# Changing a minibinder against a phenylacetic acid degradation-related protein

The target was a phenylacetic acid degradation-related protein from Actinomycetes.

Target sequence: MSVSVEGTYQPYQPVICRRVSDFDWVADALDSGVPWVHSSGVVVDEVEATRAVCRLPDRPELHNHVGGPHAAMIFGLAETASGAVGLAAFGATAERAVPLVVTSTIHYRALARGPLTAEAVLARPAAEVLAELDAGTRPEFTVDVTVRDGQGKDCATVTVVWTLKPVRDRASAPQGD

Starting binder: MTITVHLPNFGFFFFYFYYYLSFFYLLSYDDDDDDVDLTVKITYDYDDDDDDPSPTIVRFRNKYGIEATVIFLFDR

The two are predicted to dock like this:
Amino acid sequence: MSVSVEGTYQPYQPVICRRVSDFDWVADALDSGVPWVHSSGVVVDEVEATRAVCRLPDRPELHNHVGGPHAAMIFGLAETASGAVGLAAFGATAERAVPLVVTSTIHYRALARGPLTAEAVLARPAAEVLAELDAGTRPEFTVDVTVRDGQGKDCATVTVVWTLKPVRDRASAPQGD
Amino acid sequence: MTITVHLPNFGFFFFYFYYYLSFFYLLSYDDDDDDVDLTVKITYDYDDDDDDPSPTIVRFRNKYGIEATVIFLFDR
Repeated sequence: MSVSVEGTYQPYQPVICRRVSDFDWVADALDSGVPWVHSSGVVVDEVEATRAVCRLPDRPELHNHVGGPHAAMIFGLAETASGAVGLAAFGATAERAVPLVVTSTIHYRALARGPLTAEAVLARPAAEVLAELDAGTRPEFTVDVTVRDGQGKDCATVTVVWTLKPVRDRASAPQGD
Repeated sequence: MTITVHLPNFGFFFFYFYYYLSFFYLLSYDDDDDDVDLTVKITYDYDDDDDDPSPTIVRFRNKYGIEATVIFLFDR
């Protein structure tokens, strides 16, 4: 097989080169951009346009004093999954807006055991959020996350409210004279 | 109960958050039902004017009526 990147079209291996997901880059962005994601071993199992699934391994260094997953690791996993959705839905806005968490609300429901899975879902269409950004506002979007333990029990639910903050004009100084 | 913590930057936030969260999570554990009933709300304040510190506020509330607020202040 020869690989040639000579322009806009690459018809080679169309049968096996069909992209699994346009969002495969999200896992690398999180692992390289967030030191905790790298050190904790969080894995992005699935990323879609409005949904992501992340997994936290069952490692002793992630446990609380009594041997279960630490509550902060549960929260970190959930926020990472919400961030994966945010990157998938709004990563194309990176040059003109910065995603920031406004509020995170987590409800710890039950003691968690074993490895954890977080499923994050975008609460409203990305197109509506983008339209608000294009209109010059600072839109908000919500990601709803469910955390389940290794036995399939819902151990936490998380609501993460994000905003897209427009970047300042980097080419201009503050107000001129 | 309200606690104010002054930190050099957001990198230190997670260590203190880790501590308080662990404390309240285990305090809220009900070994009879294997339940935890703890709500935690974290609010970040991102201000375009960077002259003043922007606090991060963490509120804890459980089924036993225990409530706590931890205010984190950061240097910019």

All structures and binding effects here were computed rather than measured, and may be mistaken.

## Step 1. Positions 18 and 42

Binder Tyr18 was changed to His and Ile42 to Asn. Helical Tyr18 had rested against target His70, Ala72 and Met73, while Ile42, in the second strand, touched target Phe75 and hydrogen-bonded to the Ser104 backbone.

The variant was predicted to bind far less avidly than the starting design, which remained the current lead. No reliable bound structure emerged. Placing polar Asn against an aromatic ring may have been costly, but neither change was isolated.

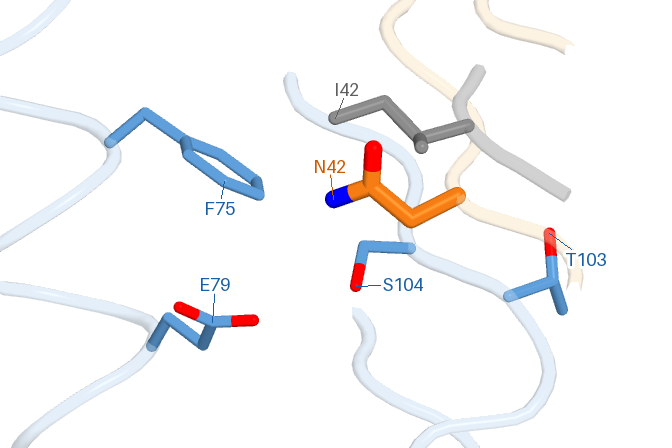
Ile42 to Asn near target Phe75, Glu79, Thr103 and Ser104, with the old side chain gray, the new one orange and target residues blue. In every panel, a dashed line is a polar contact in that particular model; the text follows the consensus of the predictions, so the two can differ.

## Step 2. Position 26

Binder Leu26, in the helix, was changed to Gln. It had only grazed target Asn64 and Val66.

Against the current lead, Gln26 likely won on binding, and it was kept. It brushed target His65, while binder Val36 gained contact with target Arg109 and Leu111, and binder Thr43 with target Thr103. An amide plausibly suited this partly polar edge better than a poorly buried leucine.

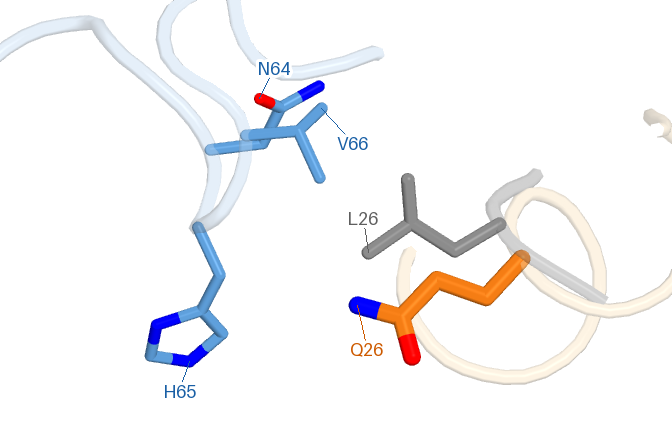
Leu26 to Gln near target Asn64, His65 and Val66.

## Step 3. Positions 18 and 51

Binder Tyr18 was changed to Ser and Asp51 to Val. Tyr18 had covered target His70, Ala72 and Met73; Asp51, in a loop, had no lasting partner.

The modelled complex seemed more tightly bound, and both changes entered the current lead. Ser18 scarcely reached target His70 and Ala72, but Val51 met target Leu100, and binder Tyr44 gained contact with target Val102. The added nonpolar contact may have helped, although credit could not be divided. The ring at position 18 was evidently dispensable here.

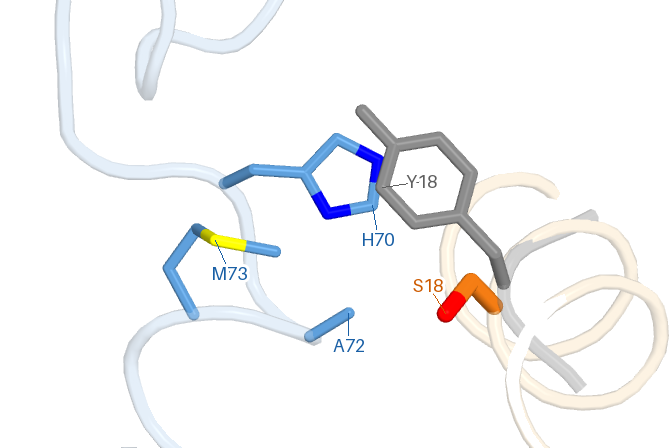
Tyr18 to Ser near target His70, Ala72 and Met73.

## Step 4. Position 35

Binder Asp35, a loop residue skimming target Arg109 and Ala110, was changed to Ser.

Predicted binding moved neither up nor down appreciably, and Asp35 stayed. Serine made the same faint contacts, suggesting that the charge contributed little. Binder Tyr25 and Val36 lost touch with target Leu111 without evident cost.

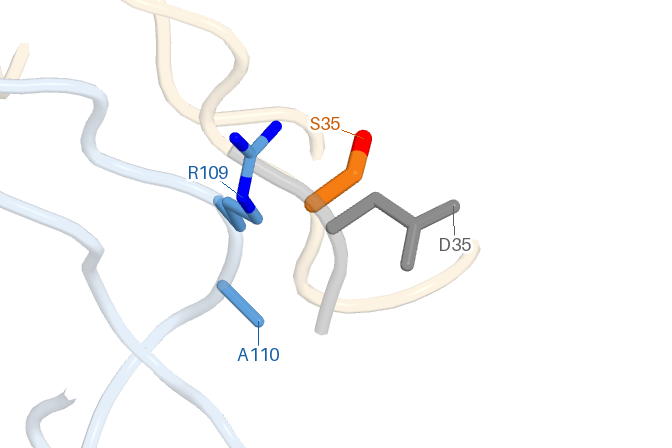
Asp35 to Ser near target Arg109 and Ala110.

## Step 5. Positions 34 and 35

Binder Asp34 was changed to Thr and Asp35 to Arg. Asp34 had touched target Leu111, hydrogen-bonded to its backbone and formed a salt bridge with target Lys153. Asp35 had skimmed target Arg109 and Ala110.

This binder was expected to bind far less avidly than the current lead and was discarded. Thr34 retained only the backbone bond, Arg35 made little contact, and binder Val36 lost its side-on contact with target Arg109. Removing two acids and adding a base near the target's Arg109 and Lys153 probably worsened the electrostatics.

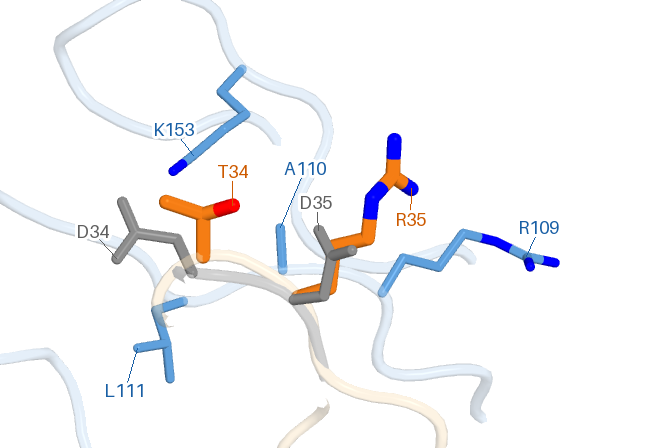
Asp34 to Thr and Asp35 to Arg near target Arg109, Ala110, Leu111 and Lys153.

## Step 6. Positions 34 and 50

Binder Asp34 was changed to Tyr and Asp50 to Gln. These loop residues had engaged target Leu111 and Lys153 (Asp34) and, through a backbone hydrogen bond, target Lys165 (Asp50).

Against the current lead, the pair likely lost on binding and was dropped. Tyr34 preserved the Leu111 contacts but not the salt bridge. Gln50 and binder Asp48 let go of target Lys165, and binder Tyr44 lost side-chain contact with target Val102, although binder Ile42 reached target Ile106. Weakened contacts with both lysines may have added up.

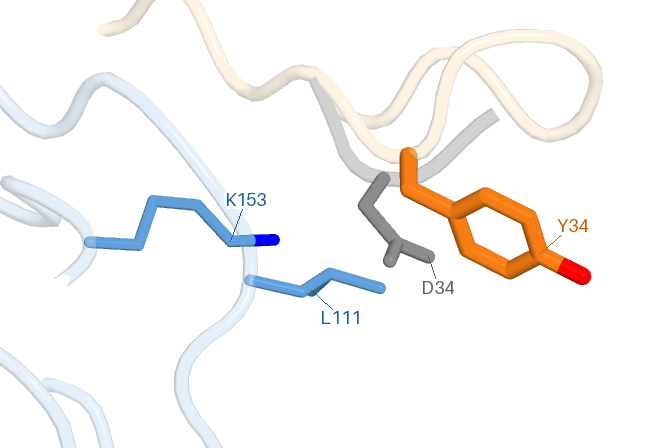
Asp34 to Tyr near target Leu111 and Lys153.

## Step 7. Positions 21 and 34

Binder Leu21 was changed to Asn and Asp34 to Trp. Helical Leu21 had nestled against target Ala71, Ala72 and Tyr108, while Asp34 engaged target Leu111 and Lys153.

The modelled complex seemed much more loosely bound, and the current lead stood. The binder could not be placed with confidence. A polar amide in a hydrophobic patch, a bulky ring replacing an acid, or both could have been responsible.

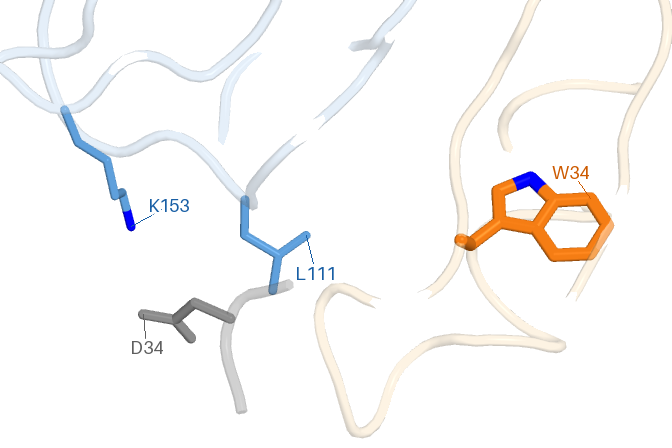
Asp34 to Trp, overlaid on the earlier design's pose, near target Leu111 and Lys153.

## Step 8. Position 59

Binder Arg59, in the third strand and clear of the target, was changed to Lys.

Computed binding stayed roughly level, so Arg59 remained. Lysine also made no contact, as suited a charge-preserving change outside the interface.

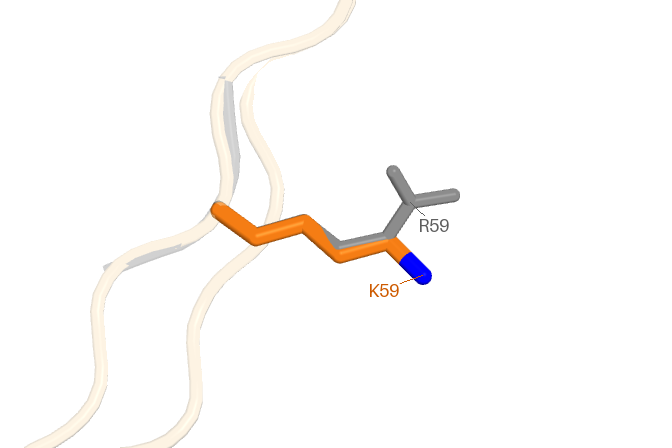
Arg59 to Lys, with no target residue close enough to draw.

## Step 9. Positions 26 and 42

Binder Gln26 was changed to Arg and Ile42 to Val. Gln26 had lain against target His65, while Ile42 touched target Phe75 and bonded to the Ser104 backbone.

The variant was predicted to bind far less avidly than the current lead and was set aside. Both new residues kept these partners. Binder Tyr44 lost side-chain contact with target Val102, while binder Phe17 reached target Ala72 and binder Ser22 bonded to target His70. These shifts hardly explained so large a drop; poorer filling by valine or the added positive charge may have mattered.

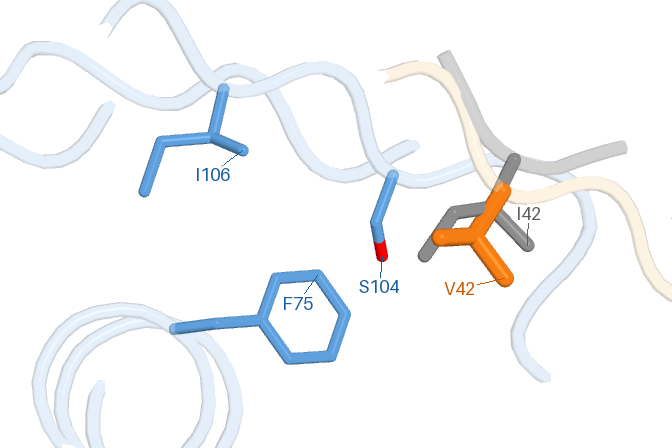
Ile42 to Val near target Phe75, Ser104 and Ile106.

## Step 10. Positions 39 and 41

Binder Thr39 was changed to His and Lys41 to Asn, both in the second strand. Thr39 had touched and hydrogen-bonded to target His107, and Lys41 had leaned on target Thr103.

The pair likely tied with the current lead on binding and was not adopted. His39 retained the His107 interactions, Asn41 bonded to target Thr105, and binder Asp37 bonded to His107. This polar face of the strand apparently accepted alternative hydrogen-bonding partners.

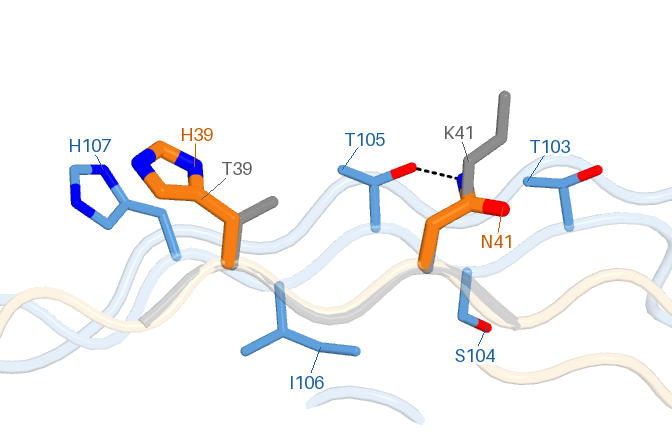
Thr39 to His and Lys41 to Asn along target Thr103 through His107.

## Step 11. Positions 15 and 45

Binder Phe15, in the helix, was changed to Arg, and Asp45, in the second strand, to Tyr. Neither had consistently touched the target.

The modelled complex seemed more tightly bound, and both changes joined the current lead. Neither new residue engaged the target, so contacts did not explain the gain. Arginine favors helices and tyrosine favors strands, which may have steadied the binder's fold.

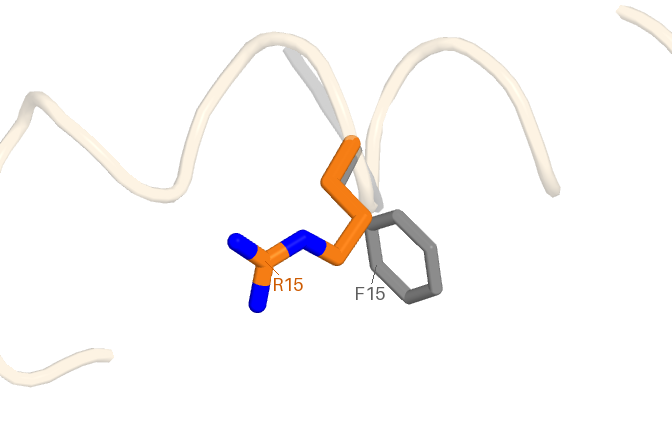
Phe15 to Arg, with no target residue close enough to draw.

## Step 12. Position 55

Binder Pro55, a third-strand residue without a target partner, was changed to Lys.

Predicted binding barely moved, and Pro55 stayed. Lysine found no partner either. Binder Phe14 and Tyr44 gained contact with target Trp36 and Thr103, respectively, perhaps offsetting the release of target Lys165 and Leu100 by binder Asp50 and Val51.

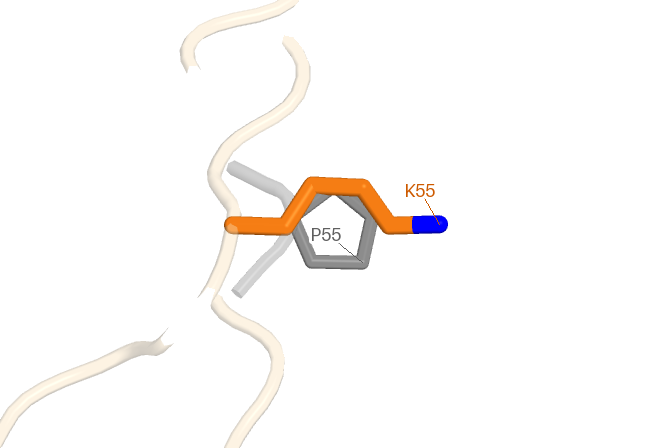
Pro55 to Lys, with no target residue close enough to draw.

## Step 13. Position 27

Binder Leu27, a helix residue with no regular target contact, was changed to Lys.

This binder was expected to bind less avidly than the current lead, so Leu27 remained. Lys27 also stayed off the target. Binder Asp49 lost a salt bridge with target Arg168, while binder Asp48 gained one with target Arg138. That exchange gave no clear explanation; leucine may have supported the binder's own fold.

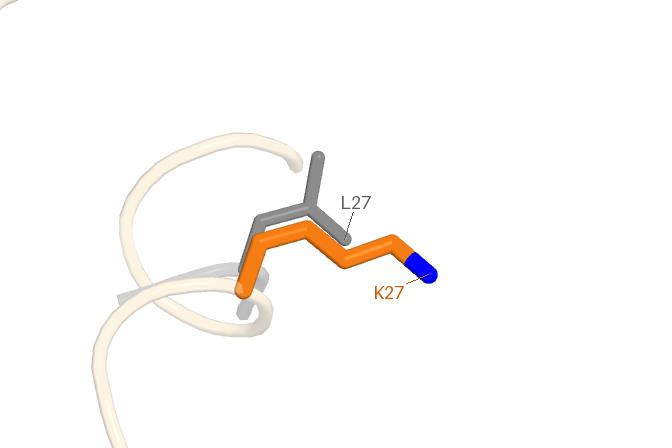
Leu27 to Lys, with no target residue close enough to draw.

## Step 14. Position 17

Binder Phe17, which lay against target Phe75 from the helix, was changed to Leu.

Leu17 likely tied with the current lead on binding and was not retained. It still touched Phe75, and binder Leu21 traded target Ala71 and Tyr108 for that same ring. Hydrophobic bulk apparently sufficed without aromaticity.

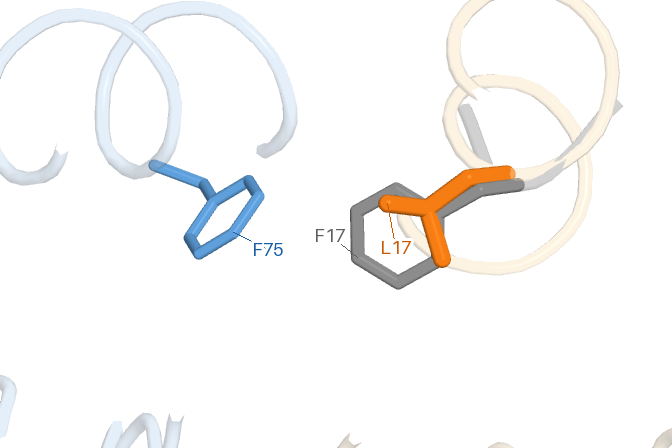
Phe17 to Leu near target Phe75.

## Step 15. Position 35

Binder Asp35, still skimming target Arg109 and Ala110, was again changed to Ser, now in the updated lead.

The modelled complex seemed about as tightly bound, and Asp35 stayed. Serine kept the faint contacts, and binder Tyr25 and Val36 again left target Leu111. The salt bridge from binder Asp34 to target Lys153 also vanished, suggesting that its loss alone did not explain steps 5 to 7.

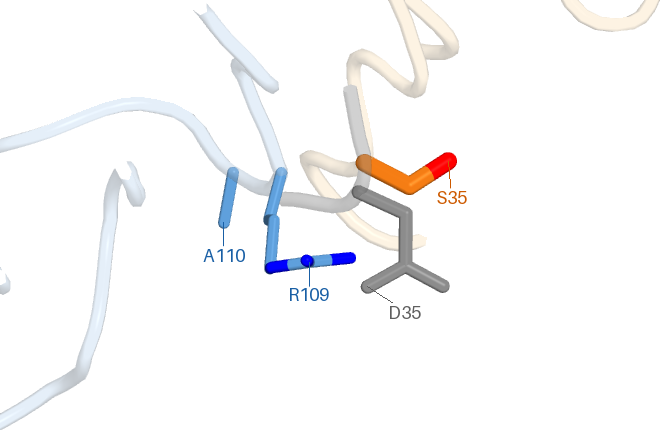
Asp35 to Ser beside target Arg109 and Ala110.

## Step 16. Position 4

Binder Thr4, in the first strand and away from the target, was changed to Ile.

Computed binding was essentially unmoved, and Thr4 remained. Isoleucine made no contact either, and both β-branched residues probably suited the strand.

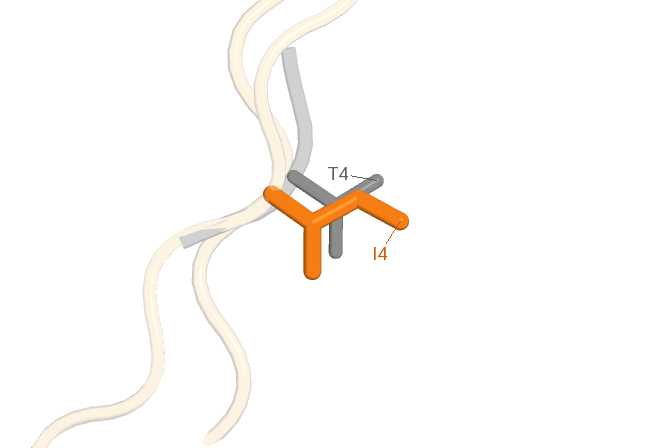
Thr4 to Ile, with no target residue close enough to draw.

## Step 17. Position 50

Binder Asp50, linked to target Lys165 by a backbone hydrogen bond, was changed to Arg.

The variant was predicted to bind about as avidly as the current lead and was not kept. Arg50 only brushed Lys165, and binder Val51 left target Leu100. Tolerance of this charge reversal pointed toward position 34 as the likelier cause in step 6.

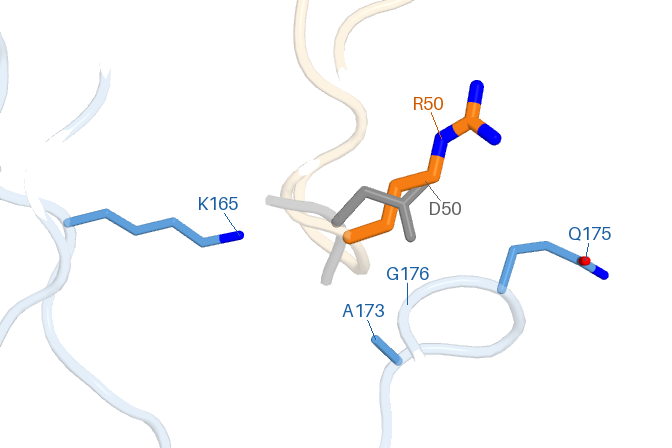
Asp50 to Arg near target Lys165, Ala173, Gln175 and Gly176.

## Step 18. Position 25

Binder Tyr25 was changed to Ser. Its ring had reached from the helix to target Ala71, Tyr108 and Leu111.

Against the current lead, Ser25 likely lost on binding, and Tyr25 stayed. Serine only grazed Ala71, probably leaving this hydrophobic patch underfilled.

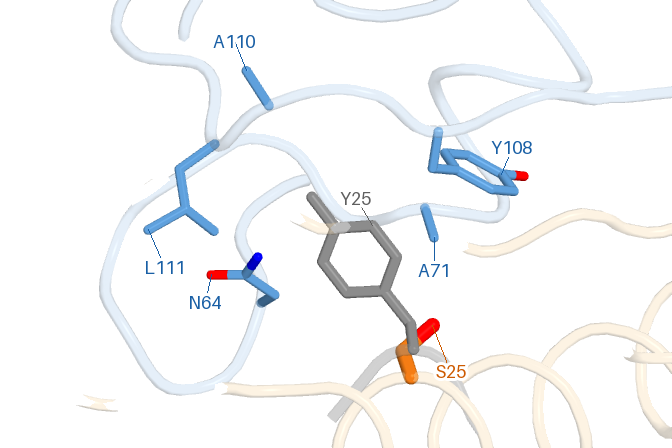
Tyr25 to Ser near target Asn64, Ala71, Tyr108, Ala110 and Leu111.

## The resulting design

The best design came from step 11 and carried Phe15 to Arg, Tyr18 to Ser, Leu26 to Gln, Asp45 to Tyr and Asp51 to Val. It was predicted to bind far better than the starting design, with a confidently modelled interface.

Final binder: MTITVHLPNFGFFFRYFSYYLSFFYQLSYDDDDDDVDLTVKITYYYDDDDVDPSPTIVRFRNKYGIEATVIFLFDR

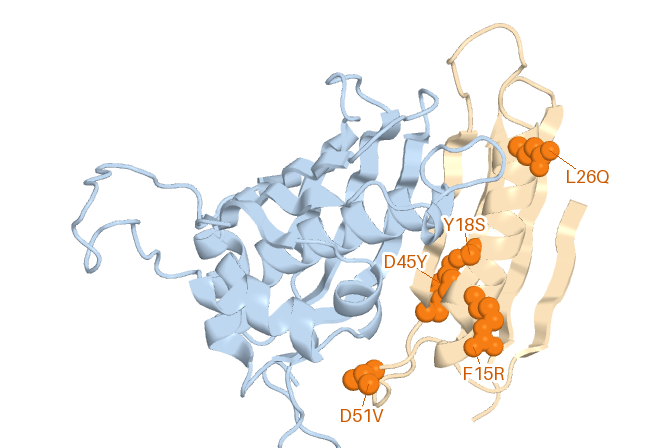
The final complex, with the target pale blue, the binder pale orange and side chains differing from the start as orange spheres.

## What the target wants from a binder

The predictions favored a binder that paired its backbone with the target's strand: binder Leu38, Val40, Ile42 and Tyr44 bonded to target Tyr108, Ile106, Ser104 and Val102, respectively. Binder Asp34 and Val36 extended this pairing to target Leu111 and Arg109, and binder Tyr46 and Val51 covered target Leu100.

Alongside the strand, the predictions favored hydrophobic helix residues over target Ala71, Ala72, Phe75 and Tyr108: Phe or Leu at binder position 17, Leu at 21 and a large ring at 25. Polar residues suited binder positions 26, 39 and 41, and a small one sufficed at 18.

Shrinking binder Tyr25 to Ser and placing Lys at 27 were each disfavored. Replacing binder Leu21, Asp34 or Ile42 also looked risky, as did Arg at 26 or 35, although these changes were only tested in pairs.